Designing a minibinder for a ribonuclease P protein

How does a small protein get a grip on a surface where positive charges lie among oily side chains? This site is rich in arginines, which attract carboxylates but also interact readily with water. Between them are aromatic and aliphatic groups, which offer packing to a partner of matching shape.

Our target is the ribonuclease P protein component from a Bdellovibrionales bacterium, or possibly one domain of it. All the structures and binding effects we discuss are computed, and none has been measured.

Here is the target: MVSDSQKRLKSLRSRSDFLEISRTGSQIKPCGWLILAHRQNTLREIRCGWTIPRYVGGAVVRNRLRRWCREYFRTHSSLRRKSLDINIIFRRREKGFYKNVEREELYSCLDRAVGKLARKTK

And here is our starting binder, 66 residues long: SEEEKLEKLKELAKTLEPDELFVEFLISGISHKDLLKLMKENEIVGEKMREAYKNSAEDFPPDFFQ

Co-folded model of the target and the binder:
């Protein structure tokens, strides 16, 4: 019996987790402002990290995007059993861009990334 | 090659802001060991990477550049 929906979403834990994605991972660029960097792990579960640089905005904007990303991956049960480490990276855009991003826009972009990821990992 | 990746990062450091340079590193394929060496050898890269880490410390472990 599996109860994936009851488990908390796991985070990348250490420096080496981020660095291995950087060194050996692959990237999906689903839109002009996000990169999904990913690498297979051996844990039969997804682990997520975020790179939300200061150019994205102030703390309110950055925290909102972080929460939306965490919720997205927490609720997508088909991904939670994938052996996958990911880092969601936000690229520089013009001032005010991220302040105006809606949750639906972010989730649409993430859906595109996850769709491409699913085709590669069948 | 690793050397080509390092040279590209050095050239980008001349024009990119710290956070942008950090993102370029994260997608570069450069090893952590070689990045640390480059940061010691190149003042511009070193300064910008440490500044970018300060900007993103909430998302990364505290010993990221050690």
């Amino acid at each position: 019996m599996v109860s994936d929906s009851q488990k908390r979403l796991k985070s990348l834990r250490s420096r080496s987790d981020f660095l291995e994605i950087s060194r050996t991972g692959s990237q999906i660029k689903p839109c002009g402002w996000l990169i999904l960097a990913h690498r297979q792990n051996t844990l039969r579960e997804i682990r997520c990290g975020w790179t939300i640089p200061r150019y994205v905005g102030g703390a309110v904007v950055r925290n909102r995007l972080r929460r939306w990303c965490r919720e997205y991956f927490r609720t997508h049960s088909s991904l939670r059993r994938k052996s996958l480490d990911i880092n969601i990276i936000f690229r520089r855009r013009e001032k005010g861009f991220y302040k105006n991003v809606e949750r639906e826009e972010l989730y649409s972009c993430l859906d595109r990334a996850v769709g491409k990821l699913a085709r590669k990992t069948k | 090659s690793e050397e080509e990746k390092l040279e590209k990062l050095k050239e980008l450091a001349k024009t990119l802001e710290p956070d942008e340079l950090f993102v370029e590193f994260l997608i570069s394929g450069i090893s952590h060991k070689d990045l640390l060496k480059l940061m010691k050898e190149n003042e511009i890269v070193g300064e910008k990477m440490r500044e970018a880490y300060k900007n993103s410390a909430e998302d990364f472990p505290p010993d990221f550049f050690q």

The binder meets a target helix bearing R15, F18, L19 and S22, strands bearing Q27, I35, T51 and I89, and a neighbouring region around P53, Y55 and R92. Every mutation is in the binder, and each design is built on, and compared with, the best design so far.

1. We begin with L9->F, which is predicted to improve binding. Position 9 sits in the binder's first helix, and neither leucine nor phenylalanine keeps steady contact with the target. Elsewhere, binder D59 picks up packing against target W50. The larger ring may adjust the binder's own fold, but the contacts offer no direct explanation. We keep F9.

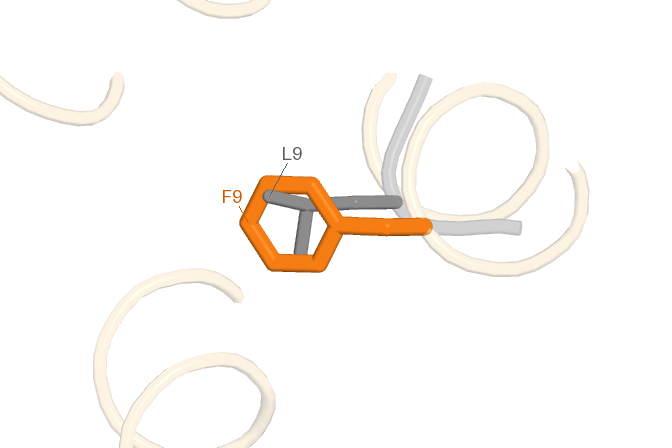
L9->F, with no target residue near enough to draw; in the close-ups, old side chains are gray, new ones orange and target residues blue. Here and below, any dashes link polar atoms that lie close in one sampled model; the text goes by what most predictions agree on, which may be fewer bonds.

2. With I27->H/G29->W, computed binding goes down sharply. Binder I27, in the second helix, had rested against target Q27 and I35, while G29, in the following loop, made a backbone hydrogen bond with target S22. The mutant cannot be placed on the target with confidence, so its contacts are unknown. A polar ring on a nonpolar patch could be responsible, as could a bulky residue in a tight turn.

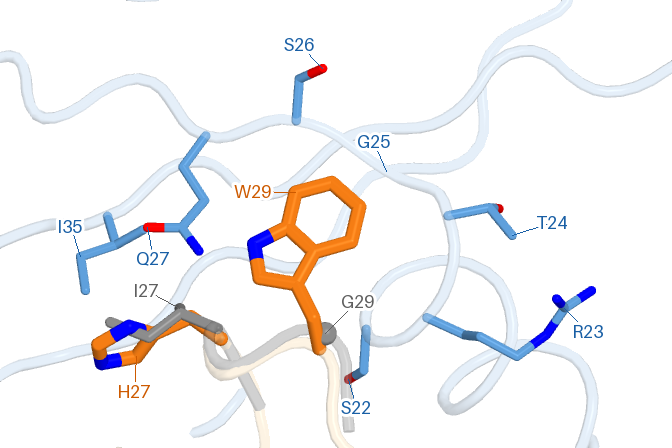
I27->H/G29->W, with target residues including S22, Q27 and I35.

3. V23->T/I27->R is expected to reduce affinity greatly, and the model finds no reliable bound arrangement. Both original residues belong to the second helix, with V23 against target I89 and I27 against target Q27 and I35. A hydroxyl and a positive charge probably suit these largely nonpolar strand contacts poorly, though we cannot divide the blame.

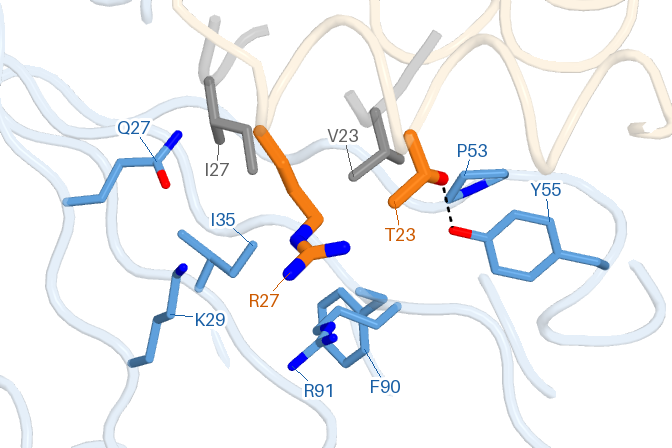
V23->T/I27->R, with target residues including Q27, I35, P53 and Y55.

4. For E20->D/D59->I, we see a large predicted loss. At position 20, in the second helix, the shorter acid preserves the salt bridge to target R92. In the fourth helix, D59 had packed on target W50, hydrogen-bonded to the I52 backbone and paired with R66; isoleucine instead lies against T51 and P53. Losing that acid is the likelier cause, although the mutations are not tested separately.

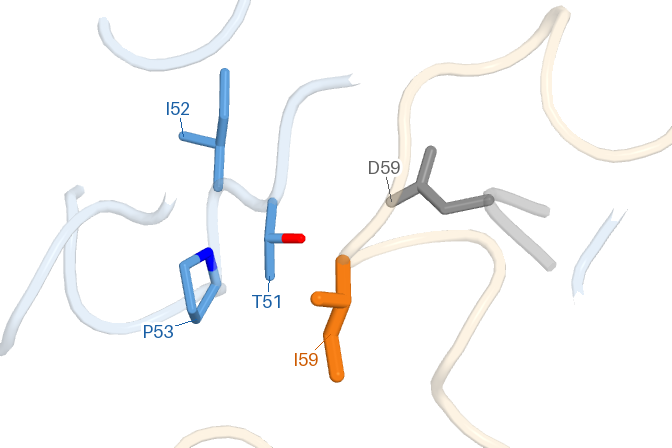
D59->I beside target T51, I52 and P53, with the old binder superimposed on the new pose.

5. Next comes S31->D/R50->K, which is expected to enhance affinity. In the loop after the second helix, S31 only grazed target R23, whereas aspartate packs against it. An acid beside an arginine makes electrostatic sense, although no salt bridge appears. Position 50, in the binder's fourth helix, has no lasting target contact either way. Neither mutation can claim the credit alone, and we carry both forward.

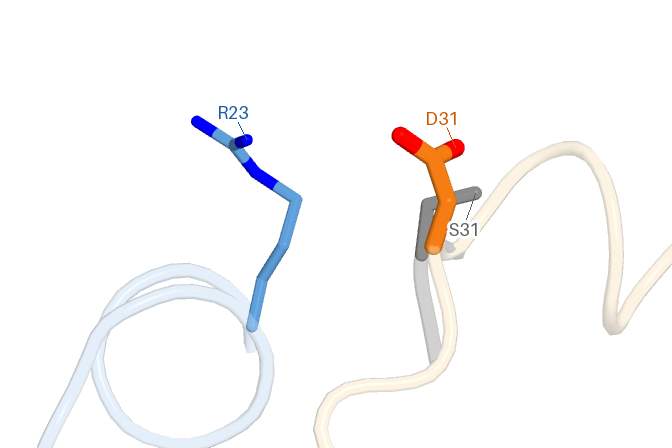
S31->D beside target R23.

6. H32->K is predicted to impair binding severely. At this position in the third helix, both side chains touch target L19, but the mutant loses the contacts of binder G29 with target S22 and binder F64 with target F18. Perhaps a flexible, positive lysine is a poor substitute for a compact ring so near target R15. We stay with histidine.

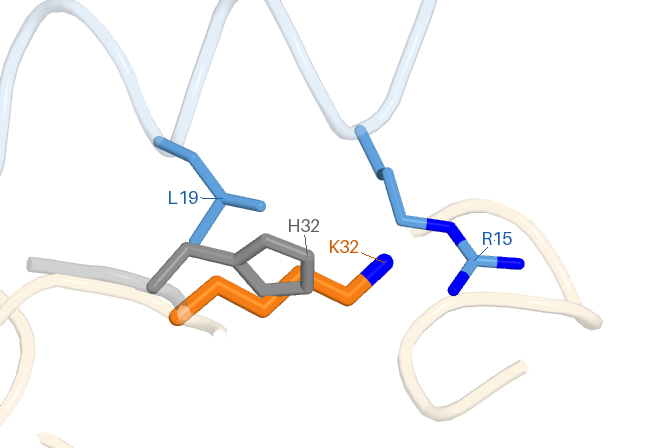
H32->K beside target R15 and L19.

7. When we make D19->W, computed binding falls a long way. Binder D19, in the second helix, packs against target P53 and Y55 and hydrogen-bonds to the backbone of R54. Tryptophan keeps the packing partners but drops the hydrogen bond. Its bulk may also be hard to accommodate here, so an aromatic neighbour such as Y55 is no guarantee that another ring will fit.

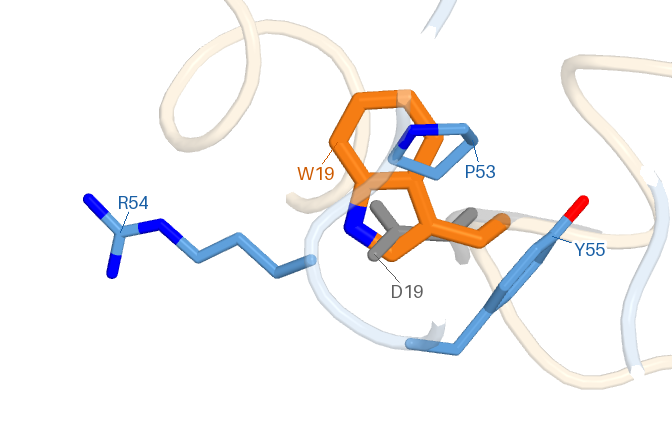
D19->W beside target P53, R54 and Y55.

8. N55->E/D59->F gives a predicted loss. In the fourth helix, E55 turns a hydrogen bond with target R54 into a salt bridge. Meanwhile, F59 gives up target W50 and R66 for packing on I52, P53 and R54, and binder E58 also loses its bridge to R66. As in design 4, a hydrophobic residue at 59 accompanies a setback, which suggests that the pairing with R66 is worth preserving.

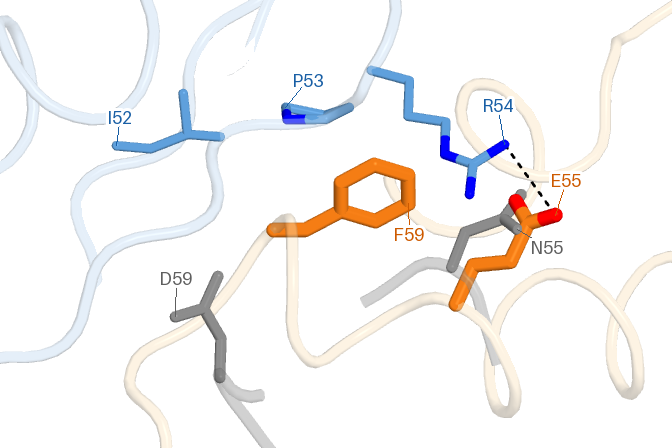
N55->E/D59->F beside target I52, P53 and R54, with the old binder superimposed on the new pose.

9. F64->M leaves computed binding about the same. From the binder's C-terminal loop, phenylalanine covers target R15, F18 and L19, and methionine still reaches R15 and L19. A flexible hydrophobic chain seems to do enough of the ring's job. With no clear advantage, we retain F64.

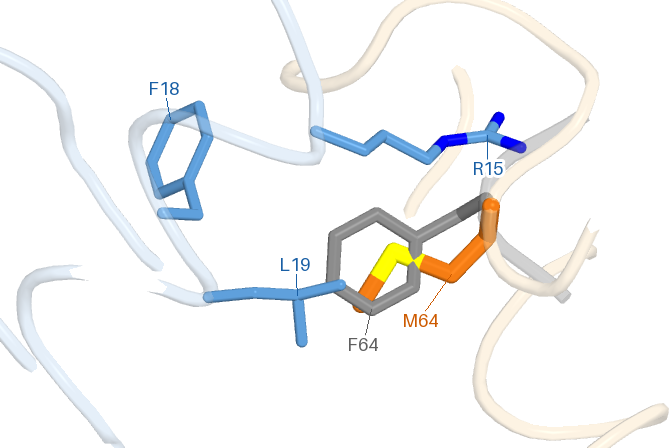
F64->M beside target R15, F18 and L19.

10. With D19->S/E58->D, affinity is expected to change very little. Serine still touches target Y55 but loses P53 and the hydrogen bond to the R54 backbone. In the fourth helix, the shortened D58 hardly reaches target R62 and R66, both salt-bridged by E58. These interactions therefore look dispensable, and bulk becomes the more plausible problem with tryptophan in design 7. Neither mutation is kept.

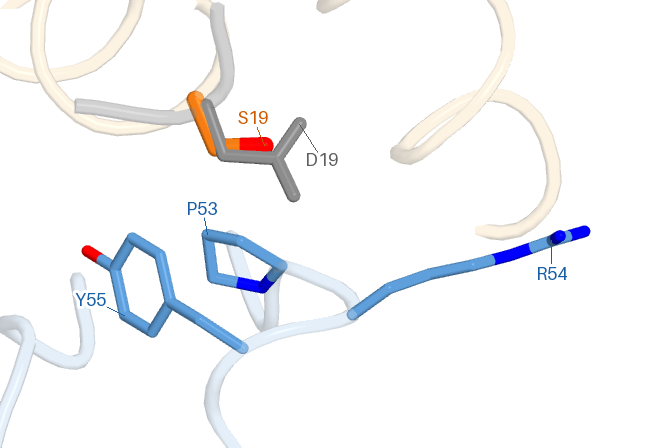
D19->S beside target P53, R54 and Y55.

11. L26->F/P61->T is predicted to impair binding heavily. In the second helix, L26 had packed on target T51 and I89; phenylalanine meets target F18 instead, while keeping the backbone hydrogen bond to S22. In the C-terminal loop, P61 had nestled against target S14, R15 and F18, but threonine holds no steady contact. Two nonpolar fits are disturbed at once, and either could account for the result.

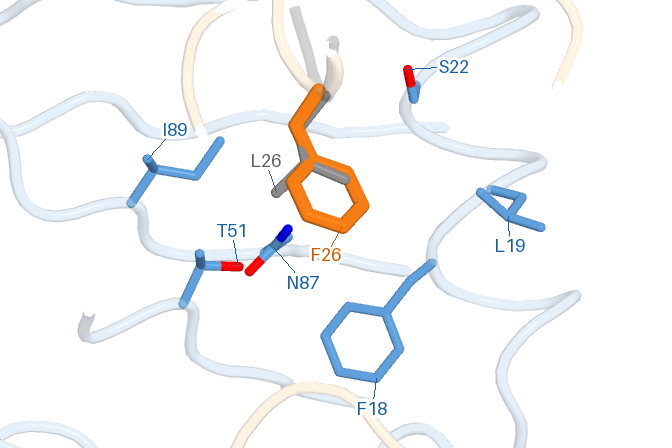
L26->F, with target residues including F18, S22, T51 and I89.

12. For I27->V, there is essentially no predicted gain or loss. Valine is one carbon shorter, yet it still packs on target Q27 and I35. This patch apparently tolerates a smaller side chain that remains branched and nonpolar. The best design so far keeps I27.

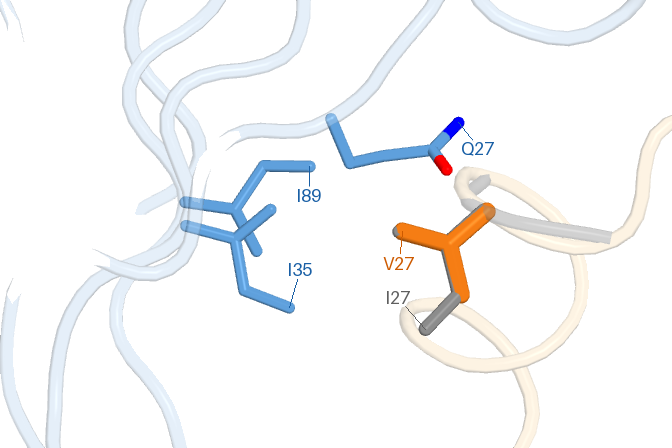
I27->V beside target Q27, I35 and I89.

13. F25->Y/I27->T is expected to reduce affinity. In the second helix, Y25 keeps the backbone hydrogen bond to target S22 but loses the packing on L19. T27 still meets target Q27 and I35, adding a backbone hydrogen bond to Q27, while binder L26 loses target I89. Each mutation brings a hydroxyl to a nonpolar contact, and the cost of burying either one may outweigh the new bond.

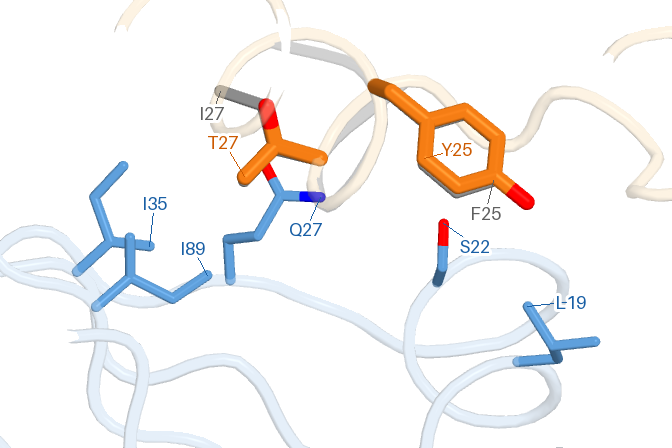
F25->Y/I27->T, with target residues including L19, S22, Q27 and I35.

14. Now take V23->S, for which computed binding drops steeply. Valine packed against target I89, and serine trades that for a hydrogen bond to target Y55. Because this is a single mutation, the comparison is clean: the hydrophobic contact appears to be worth much more than the polar one. That fits the result with threonine in design 3, too.

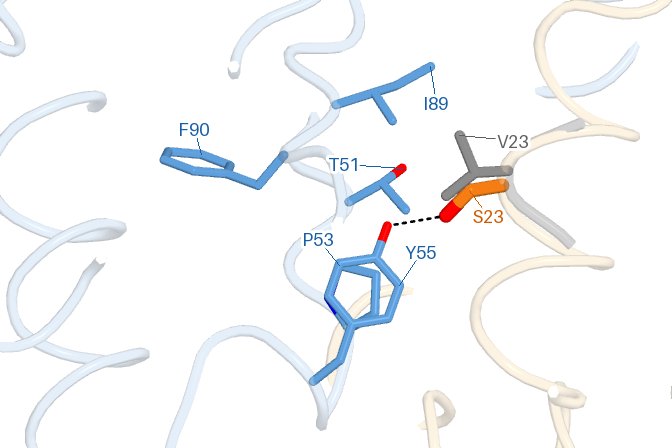
V23->S, with target residues including P53, Y55 and I89.

15. A large predicted loss follows F22->T. In the best design so far, this second-helix phenylalanine rests on target T51. Threonine makes no lasting contact, and nearby binder L26 comes away from target I89. We can infer that the ring both fills space at the interface and supports the packing around it.

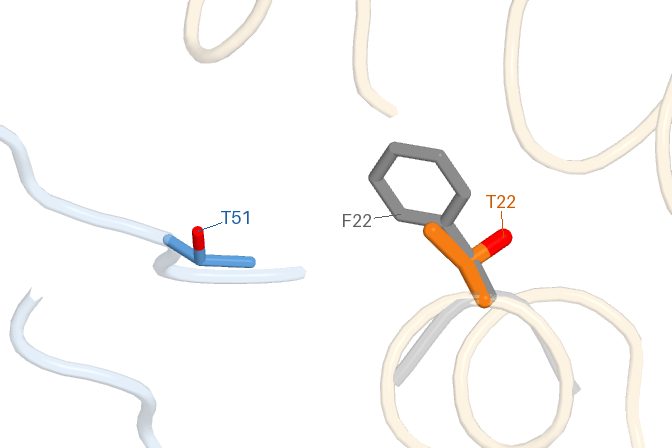
F22->T beside target T51.

16. With E20->D/S56->M, computed binding goes up. D20 preserves the packing on target Y55 and R92 and the salt bridge to R92. In the fourth helix, S56 scarcely reached target P53, whereas methionine packs on both I52 and P53. That added nonpolar contact is a plausible source of the gain, though the mutations arrive together. We keep both, despite binder E58 losing its bridge to target R62.

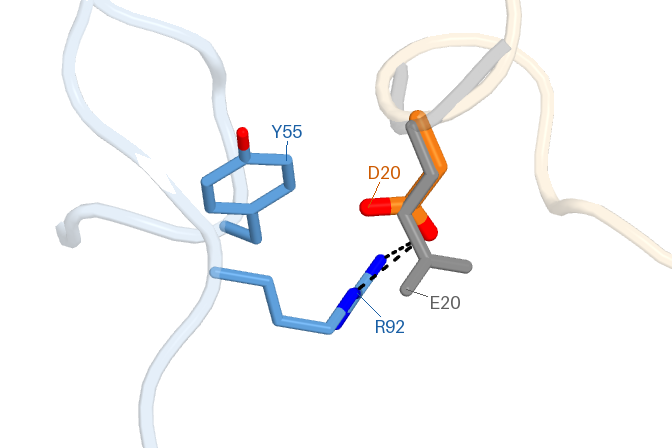
E20->D beside target Y55 and R92.

17. P61->D is predicted to impair binding. Aspartate gains a salt bridge and a backbone hydrogen bond with target R13 and still touches S14, but it abandons R15 and F18. Binder F60 also loses target T51. Exposed polar interactions seem a poor exchange for proline's packing and rigidity, a reading consistent with design 11.

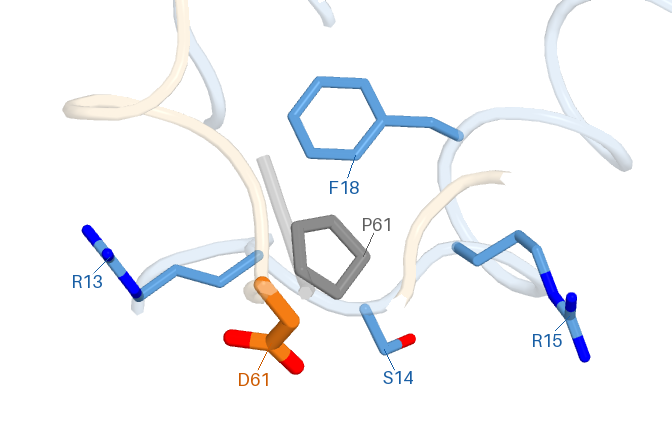
P61->D beside target R13, S14, R15 and F18.

18. D20->P/D31->T is expected to reduce affinity substantially. Proline still touches target Y55 and R92 but cannot form the salt bridge, and it may disturb the binder's second helix. T31 packs on target R23, which D31 only brushes in the best design so far, while binder M56 loses target I52. We suspect the proline, although the pair also removes negative charge at both positions.

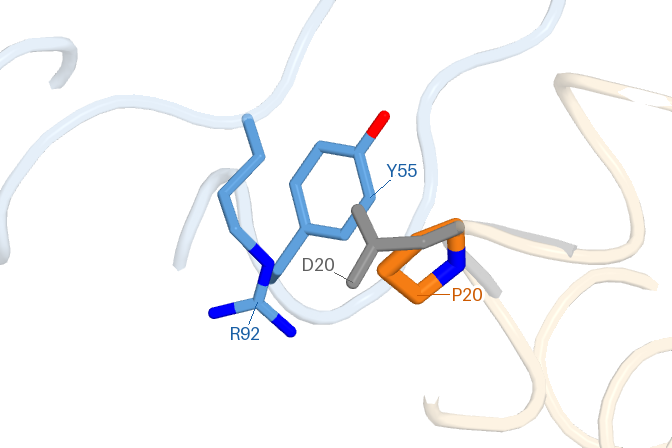
D20->P beside target Y55 and R92.

19. For D20->E/D31->H, computed binding holds roughly steady, and neither mutation is kept. Glutamate maintains the salt bridge to target R92, and histidine packs on target R23. Either acid therefore seems to serve at 20, and 31 seems not to need one. This supports M56 as the useful change in design 16 and the proline as the problem in design 18, without proving either.

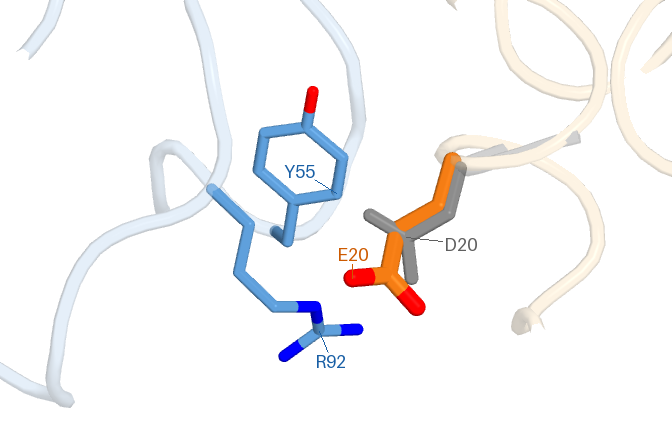
D20->E beside target Y55 and R92.

Our best design overall is design 16, which carries L9->F/E20->D/S31->D/R50->K/S56->M. It shows a large predicted gain over the starting binder, and its interface is modelled with confidence.

Here is its sequence: SEEEKLEKFKELAKTLEPDDLFVEFLISGIDHKDLLKLMKENEIVGEKMKEAYKNMAEDFPPDFFQ

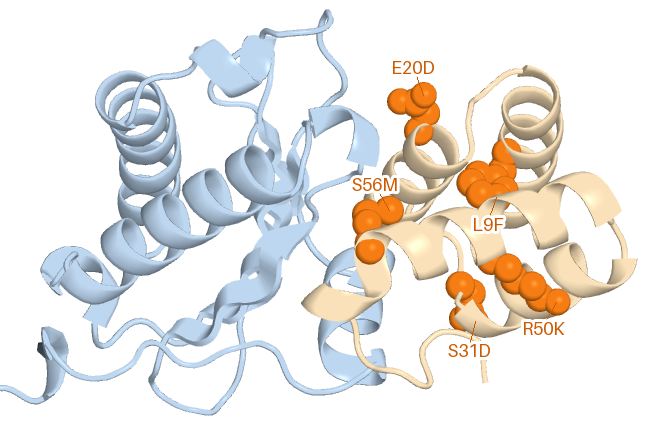
The final complex, with the target pale blue, the binder pale orange and side chains that differ from the start as orange spheres.

So what does this target want? For all its arginines, the predictions favor well-fitted nonpolar packing. On the binder's second helix, that means a ring at F22, valine at 23 against target I89, and isoleucine or valine at 27 against target Q27 and I35. F25 and L26 also look worth keeping, although they are changed only in pairs. Along the target's R15, F18 and L19, the predictions favor binder H32, P61, and phenylalanine or methionine at 64. Methionine at 56 appears well suited to target I52 and P53.

Around that packing, the predictions favor a few well-placed acids: aspartate or glutamate at 20 for target R92, and probably aspartate at 59 for target R66. Binder position 19 seems to need a small side chain. They argue against tryptophan at 19, lysine at 32 and, less directly, proline at 20. Above all, they argue against giving up a snug hydrophobic contact just to gain a hydrogen bond or a salt bridge.